# Minibinder swaps against Ribonuclease 3

The target is bacterial Ribonuclease 3.

Target sequence: MINFPVWVIGLNSIMNSNQIEQIESILGHTFKDKALIKIALTHRSAKGENNERLEFLGDGILNFIVAELLYVRFQQLSEGDLSRLRSQLVKESTLCDIAKNLTIGDFLLLGEGELKSAGWRRPSILADSLEAIIAAIYLDDGIGKVKSFIERRFNEHIITIDPNKIHKDDKSLLQEFLQGKKIAIPEYTVIEIEGEPHAQVFEVKCRIPKLNIEKIGKGPSRKIAEQNAANLALIYLGKISGS

Starting binder: QQRPPTPEERIEIIGKIQSLTKILIEVLEELEAETDSEERADKARHARIVARYINLYLDLLAQ

The predicted pose of the binder on its target:
């Protein structure tokens, strides 16, 4: 039956078999239902069925699989820390970088106005299409295949996560809070360094004399220990949640 | 997989090719004026993407 949306129609129908084979090779997935990849690459500016519903589904799948990967890998992190790491991995800039590495922009189906304005490189369009592709792989071949895809494409971002860096802004947040109250910024002093030279543990005291607060943070470096001390002070002050 | 376009559809396809050709010409003019090597590569990629659209419509006409 000729049920593709008229010839107009069919920007989804306009992709030839060579272009489909090229994107399949790049993604590492051969679609059983070729309509899924065509729809995933179709921006709403083009006529016909577009990728918005696939993007919605892909966002859910991505968040679930990334949450699972983080849960398994970082068994000692709190829910709050895991949530912050997941947000970093699924944010638009991360998705855009992955989409650019896959050269997804070359395969997008855009309306003429969007094509003229270089929509093929727009971060939001690239990120949305990657989420839609995730959904397309899931619908075509199930959770195991899409999990493998996400693992391969996000691997570099996941393996370079330093869990000690998730506290890197706590000193700034604490300083900002104290400045707003016209209280002097905290004093940080190293009170102990323990362990082997290649695996040291720093202990740092964060002191806020006006509030009679002293908190001790530990970490593999002075900087990390200071951030952890600031974190404990913020928890005590009720400005962030404790683990 | 697709049926050949009707005569009316062929007229519309030709119109789309004409519109895309204008876009291609504009991108090529921008490429010629650009001196930064990274920006030149970007504009060449833009031109190739527009050309890909034109080729797809040409394939439809060839049916």

Every structure and binding outcome here is computed, and none is measured.

## The target's N-terminal segment and the Asp106 patch

Trial 1 makes Q1N+E9Q+Y57A in the starting binder, our initial working design. Binder Gln1 has no stable partner, Glu9 rests on target Trp7, and Tyr57 lies against target Ile14. Computed against the working design, the swaps are negative for binding and are dropped. Gln9 now meets target Phe4 and Ala57 meets target Leu11, while binder Leu56 and Leu60 lose target Gln19 and Ile14, respectively. Thinner hydrophobic cover over Ile14 may be the cost.

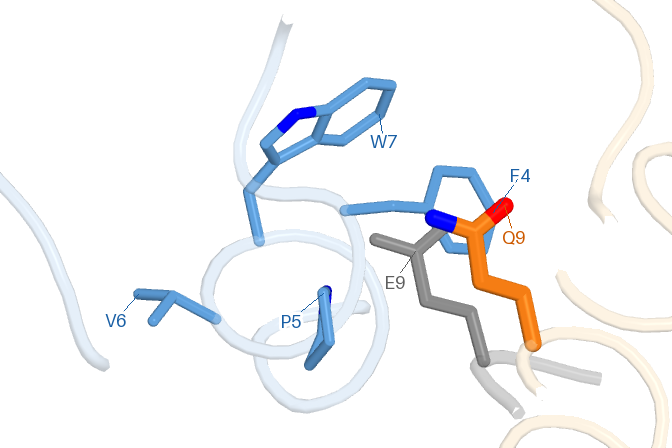
E9Q near target Phe4 and Trp7, with the old side chain gray, the new one orange and target residues blue. Here and below, any dashes link polar atoms that lie close in one sampled model; the text counts only contacts that most of the models share.

Trial 2 is E26Q+R45L+L56E. Binder Glu26 forms a salt bridge with target Lys116, Arg45 pairs with target Asp106 and leans on Trp120, and Leu56 touches target Ile14, Asn16 and Gln19. Versus the working design, this variant is probably the weaker binder, and it is set aside. It cannot be placed reliably on the target, plausibly because the swaps remove charge pairing on both helices.

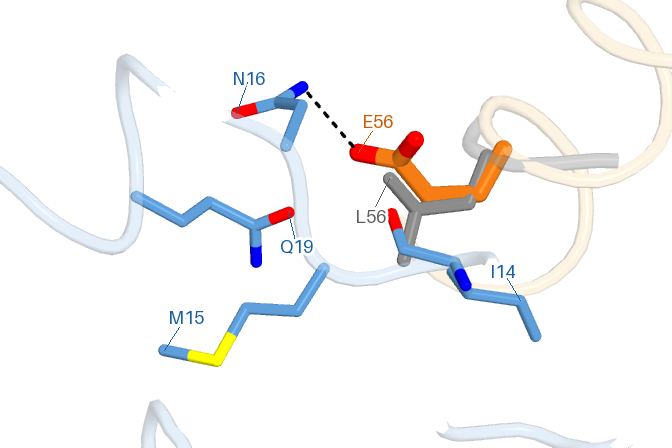
L56E with target Ile14, Asn16 and Gln19.

Trial 3 is R3L+I49V. Binder Arg3 sits in a loop without a regular partner, while Ile49, on helix 2, fits against target Asp106 and Trp120. The variant's affinity is estimated to be far lower than that of the working design, which stays. No dependable bound structure emerges. Valine is one carbon shorter than isoleucine, so this patch may need an exact fit, though the loop swap could contribute.

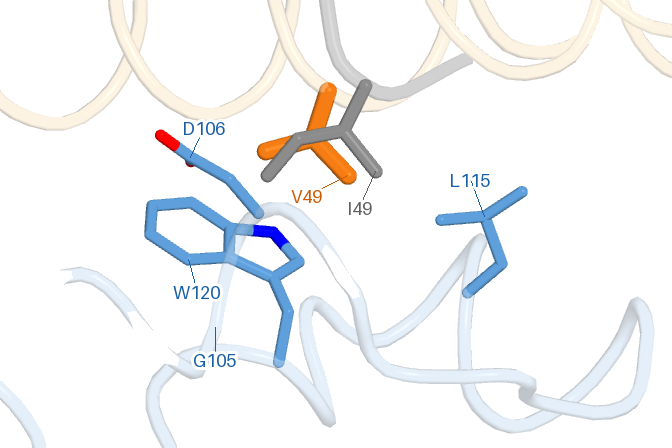
I49V with target Asp106, Leu115 and Trp120.

Trial 4 is R3W+K16S+L56E. Binder Arg3 is unengaged, Lys16 grazes target Val8 and Glu112, and Leu56 touches target Ile14, Asn16 and Gln19. With these swaps, predicted binding is about the same, and they are not adopted. Trp3 finds no partner, and Ser16 only skims Glu112. Glu56 still lies on Ile14 and adds a hydrogen bond to Asn16, while binder Leu60 loses Ile14. Position 56 seems to tolerate glutamate, which points to the other two swaps as the likelier trouble in trial 2.

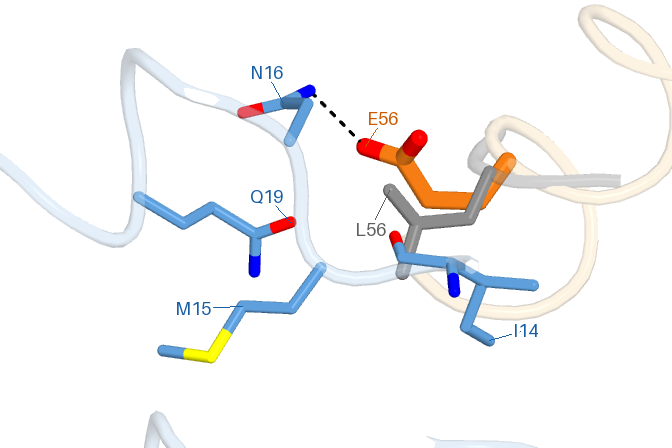
L56E beside target Ile14, Met15, Asn16 and Gln19.

## Helix 2 along target Asp106, Trp120 and Arg121

Trial 5 is E12L+D42M. Binder Glu12 hardly reaches target Val8, while Asp42 lies against target Trp120 and Arg121 and forms a salt bridge with the latter. Following these swaps, the binder is predicted to bind more strongly, and it becomes the working design. Leu12 settles on target Trp7, and Met42 keeps the packing against Trp120 and Arg121. Binder Glu39 takes over the salt bridge, although Leu56 loses target Asn16. Methionine probably suits the tryptophan ring and the arginine's nonpolar stem, but this trial does not separate the two swaps.

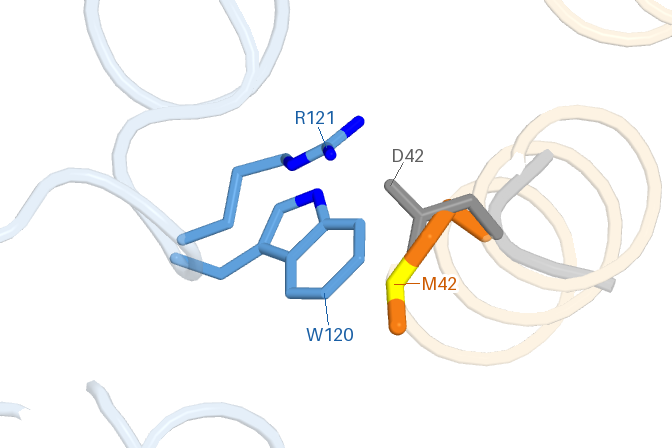
D42M with target Trp120 and Arg121.

Trial 6 is R3K+E26K+R45L. Binder Arg3 has no lasting contact, Glu26 pairs with target Lys116, and Arg45 holds target Asp106 and Trp120. The computed result is strongly negative for binding, so the working design stands. The binder shifts on the target, with Lys3 and Lys26 unengaged and Leu45 resting on target Gly105. Binder Lys16 and Glu30 form new salt bridges to target Glu112 and Arg121, but binder Glu39 loses its bridge, Met42 leaves Trp120 and His46 leaves target Ala118. The new pairs apparently cannot replace the original ones, and Lys26 may also repel Lys116.

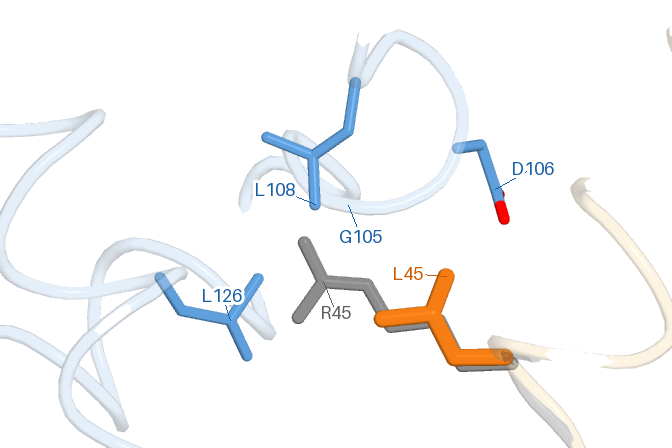
R45L near target Gly105 and Asp106, with the old binder laid onto the new pose.

Trial 7 is M42F+R52E. Binder Met42 lies on target Trp120 and Arg121, and Arg52 donates a hydrogen bond to the backbone of target Asp106. Versus the working design, this is probably a much weaker binder, and it is discarded. Phe42 keeps the same partners, whereas Glu52 only brushes target Gln19. Binder Ile49 loses Asp106, though His46 and Leu56 gain some packing. Glutamate cannot donate the backbone bond and brings negative charge toward Asp106, a likely cause, although phenylalanine's bulk may also matter.

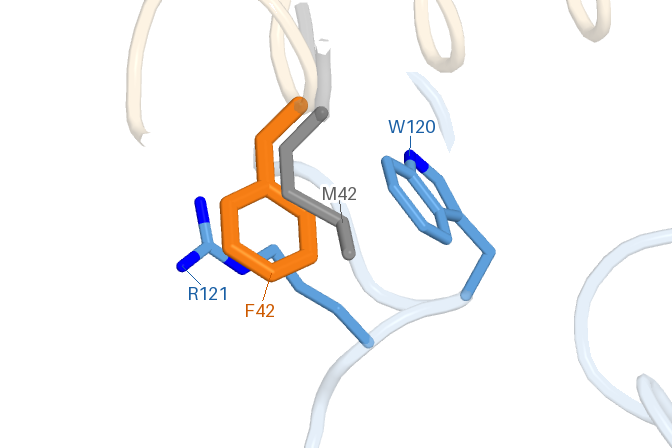
M42F with target Trp120 and Arg121.

Trial 8 is I49N+V50G. Binder Ile49 contacts target Asp106 and Trp120, and Val50 contacts target Leu115. Estimated affinity falls far below that of the working design, and neither swap is kept. The variant has no trustworthy placement on the target. Together the swaps probably strip the nonpolar center from helix 2, and glycine may loosen the helix itself.

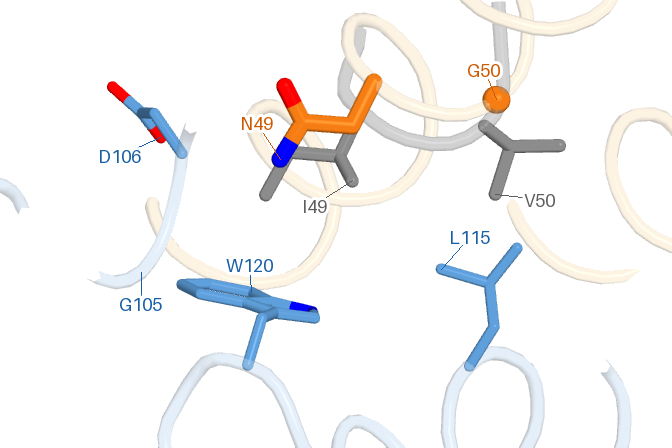
I49N+V50G near target Asp106, Leu115 and Trp120, with the variant laid onto the earlier design's pose.

Trial 9 is K16Y+R45H+V50I. Binder Lys16 just reaches target Glu112, Arg45 engages target Asp106 and Trp120, and Val50 sits on target Leu115. Here modeled binding suffers badly, and the working design is unchanged. Tyr16 finds target Phe4, Ile50 stays on Leu115, and His45 keeps Trp120 but offers Asp106 a hydrogen bond in place of the salt bridge. Binder Ile49 loses Asp106, and Leu60 loses target Ile14. The shorter, mostly neutral histidine seems a poor substitute for arginine, though the other swaps may share the blame.

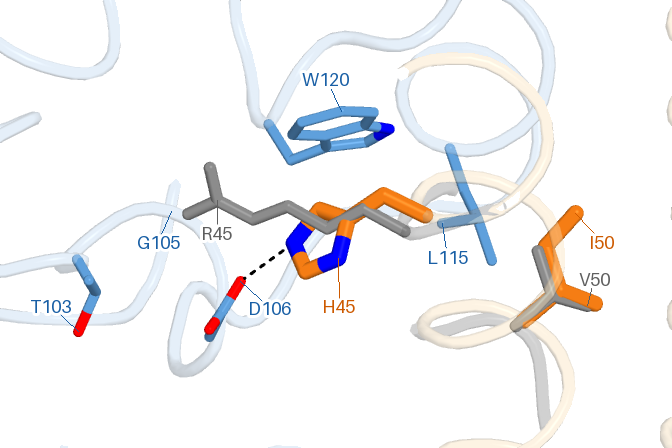
R45H+V50I with target Asp106, Leu115 and Trp120.

## Helix 1 and the Glu39 edge of the binder

Trial 10 is L12Q+E39Q+D59N. Binder Leu12 rests on target Trp7, Glu39 pairs with target Arg121, and Asp59 grazes target Asn16. Following these swaps, the binder is expected to bind more weakly, so they are dropped. Gln12 only skims target Trp7, Val8 and Ile9, Gln39 has no stable partner, and Asn59 remains at the fringe of Asn16. The lost salt bridge, the lost packing or both could account for this.

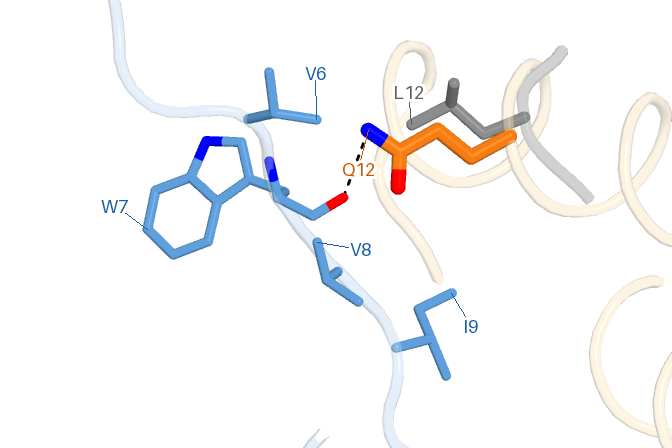
L12Q with target Trp7, Val8 and Ile9.

Trial 11 is K16R+E39R. Binder Lys16 lightly touches target Glu112, and Glu39 bridges to target Arg121. Computed against the working design, the pair is strongly negative for binding and is rejected. Arg16 behaves much as lysine did, while Arg39 makes no lasting contact. Charge reversal beside Arg121 is the likely cause, consistent with the smaller loss when position 39 is merely neutral in trial 10.

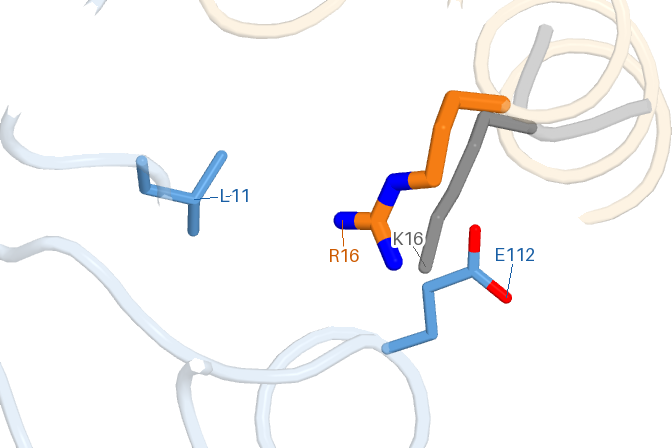
K16R with target Leu11 and Glu112.

## The target's Leu108 to Lys116 stretch and N-terminal rim

Trial 12 is Y53V+L60F. Binder Tyr53 nestles against target Leu11 and Leu115 and hydrogen bonds to the backbone of target Leu108 and Leu110. Binder Leu60 touches target Ile14. This variant is probably a weaker binder than the working design and is not carried forward. Val53 retains only Leu115, Phe60 stays on Ile14, and binder Gln2 gains a hydrogen bond to the backbone of target Ser13. Valine lacks both tyrosine's reach and its hydroxyl, which likely outweighs that gain.

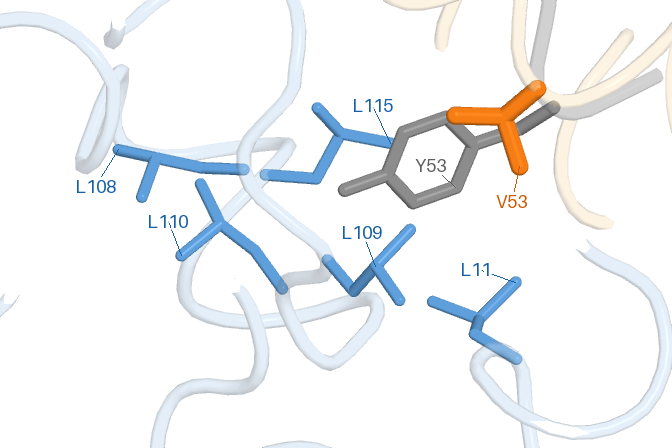
Y53V with target Leu11, Leu108, Leu110 and Leu115.

Trial 13 is Q2R+L12E. Binder Gln2 brushes target Val6 and Ser13, and Leu12 lies on target Trp7. Affinity is estimated to be close to that of the working design, which is retained. Arg2 is unengaged, Glu12 rests on target Val8, and binder Leu56 regains target Asn16. Since restoring Glu12 seems to cost little, D42M is probably the more useful swap of trial 5, unless Q2R masks a loss here.

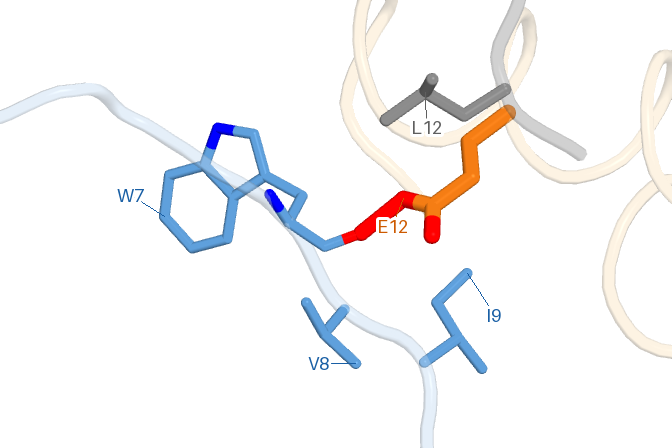
L12E with target Trp7, Val8 and Ile9.

Trial 14 is E9Y+L12I+R45S. Binder Glu9 and Leu12 both contact target Trp7, and Arg45 holds target Asp106 and Trp120. With this combination, predicted binding suffers greatly, and the swaps are discarded. The bound arrangement is too uncertain to read contacts from. Serine cannot supply the salt bridge, and every variant lacking Arg45 fares worse, so that swap is the main suspect, though it never occurs alone.

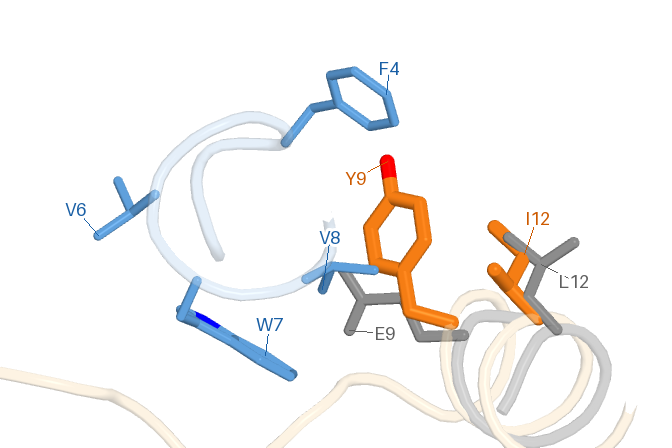
E9Y+L12I with target Phe4, Trp7 and Val8.

Trial 15 is Q2K+L56K. Binder Gln2 skims target Val6 and Ser13, and Leu56 sits against target Ile14 and Gln19. Following the swaps, the binder is modeled to bind more weakly, so the working design stays. Lys2 has no regular partner, while Lys56 keeps Ile14 and hydrogen bonds to Gln19. These contacts do not explain the decline.

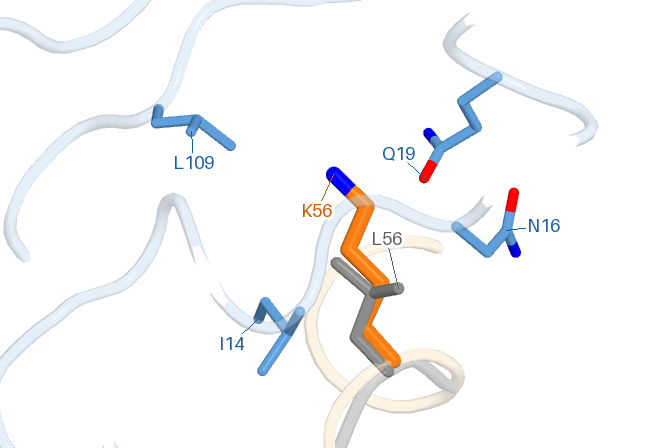
L56K with target Ile14, Asn16 and Gln19.

Trial 16 is I23M+L56G+D59E. Binder Ile23, on helix 1, touches target Lys116, Leu56 lies on target Ile14 and Gln19, and Asp59 hardly reaches target Asn16. Computed against the working design, the result is positive for binding, and all three swaps are kept. Met23 spreads across target Glu112, Leu115 and Lys116, Glu59 hydrogen bonds to Asn16, and Gly56 only grazes Ile14. Binder His46 gains Lys116, Tyr53 gains Ile14, and Leu60 moves from Ile14 to target Ser13. The longer side chains at 23 and 59 may more than repay the lost leucine, but no single swap can be credited.

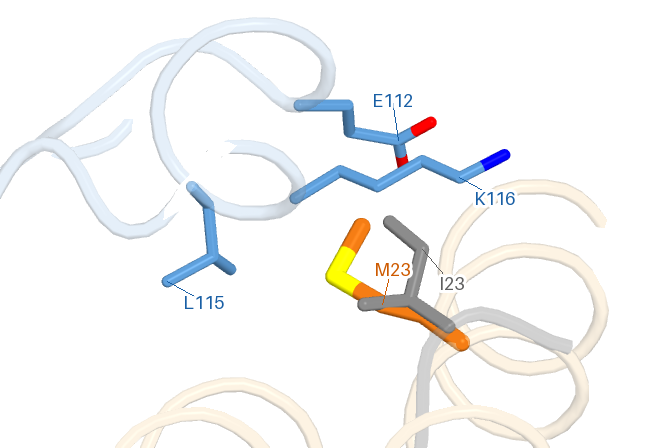
I23M with target Glu112, Leu115 and Lys116.

## The whole interface

The best design carries E12L+D42M from trial 5 and I23M+L56G+D59E from trial 16. It is predicted to bind far better than the starting binder, and its interface is modeled with confidence.

Final binder: QQRPPTPEERILIIGKIQSLTKMLIEVLEELEAETDSEERAMKARHARIVARYINGYLELLAQ

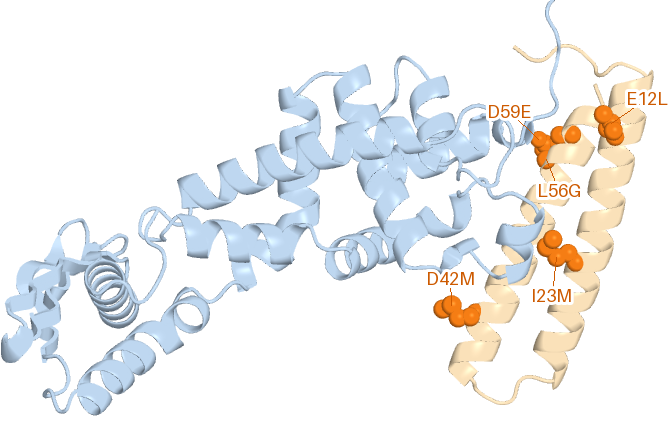
The final complex, with the target pale blue, the binder pale orange and side chains that differ from the start as orange spheres.

The predictions favor a nonpolar center on binder helix 2, with Met42 and Ile49 against target Trp120 and Val50 against target Leu115. Around it, they favor side chains that hydrogen bond to the target's backbone: Arg52 to Asp106, and Tyr53 to Leu108 and Leu110. Binder His46 bonds to the backbone of Leu115, though no trial tests it.

They also favor matched charges, with binder Arg45 facing target Asp106, Glu39 facing target Arg121 and Glu26 facing target Lys116. The best design adds reach through a flexible nonpolar Met23 beside target Leu115 and a polar Glu59 at target Asn16. Binder positions 12 and 56 appear more forgiving: both accept glutamate, although the variants carrying Gln12 or Lys56 fare worse.

Because swaps come in groups, each position's role is an inference. On that evidence, the predictions disfavor neutralizing or reversing the paired charges, shrinking binder positions 49, 50 or 53, and placing an acidic side chain at 52.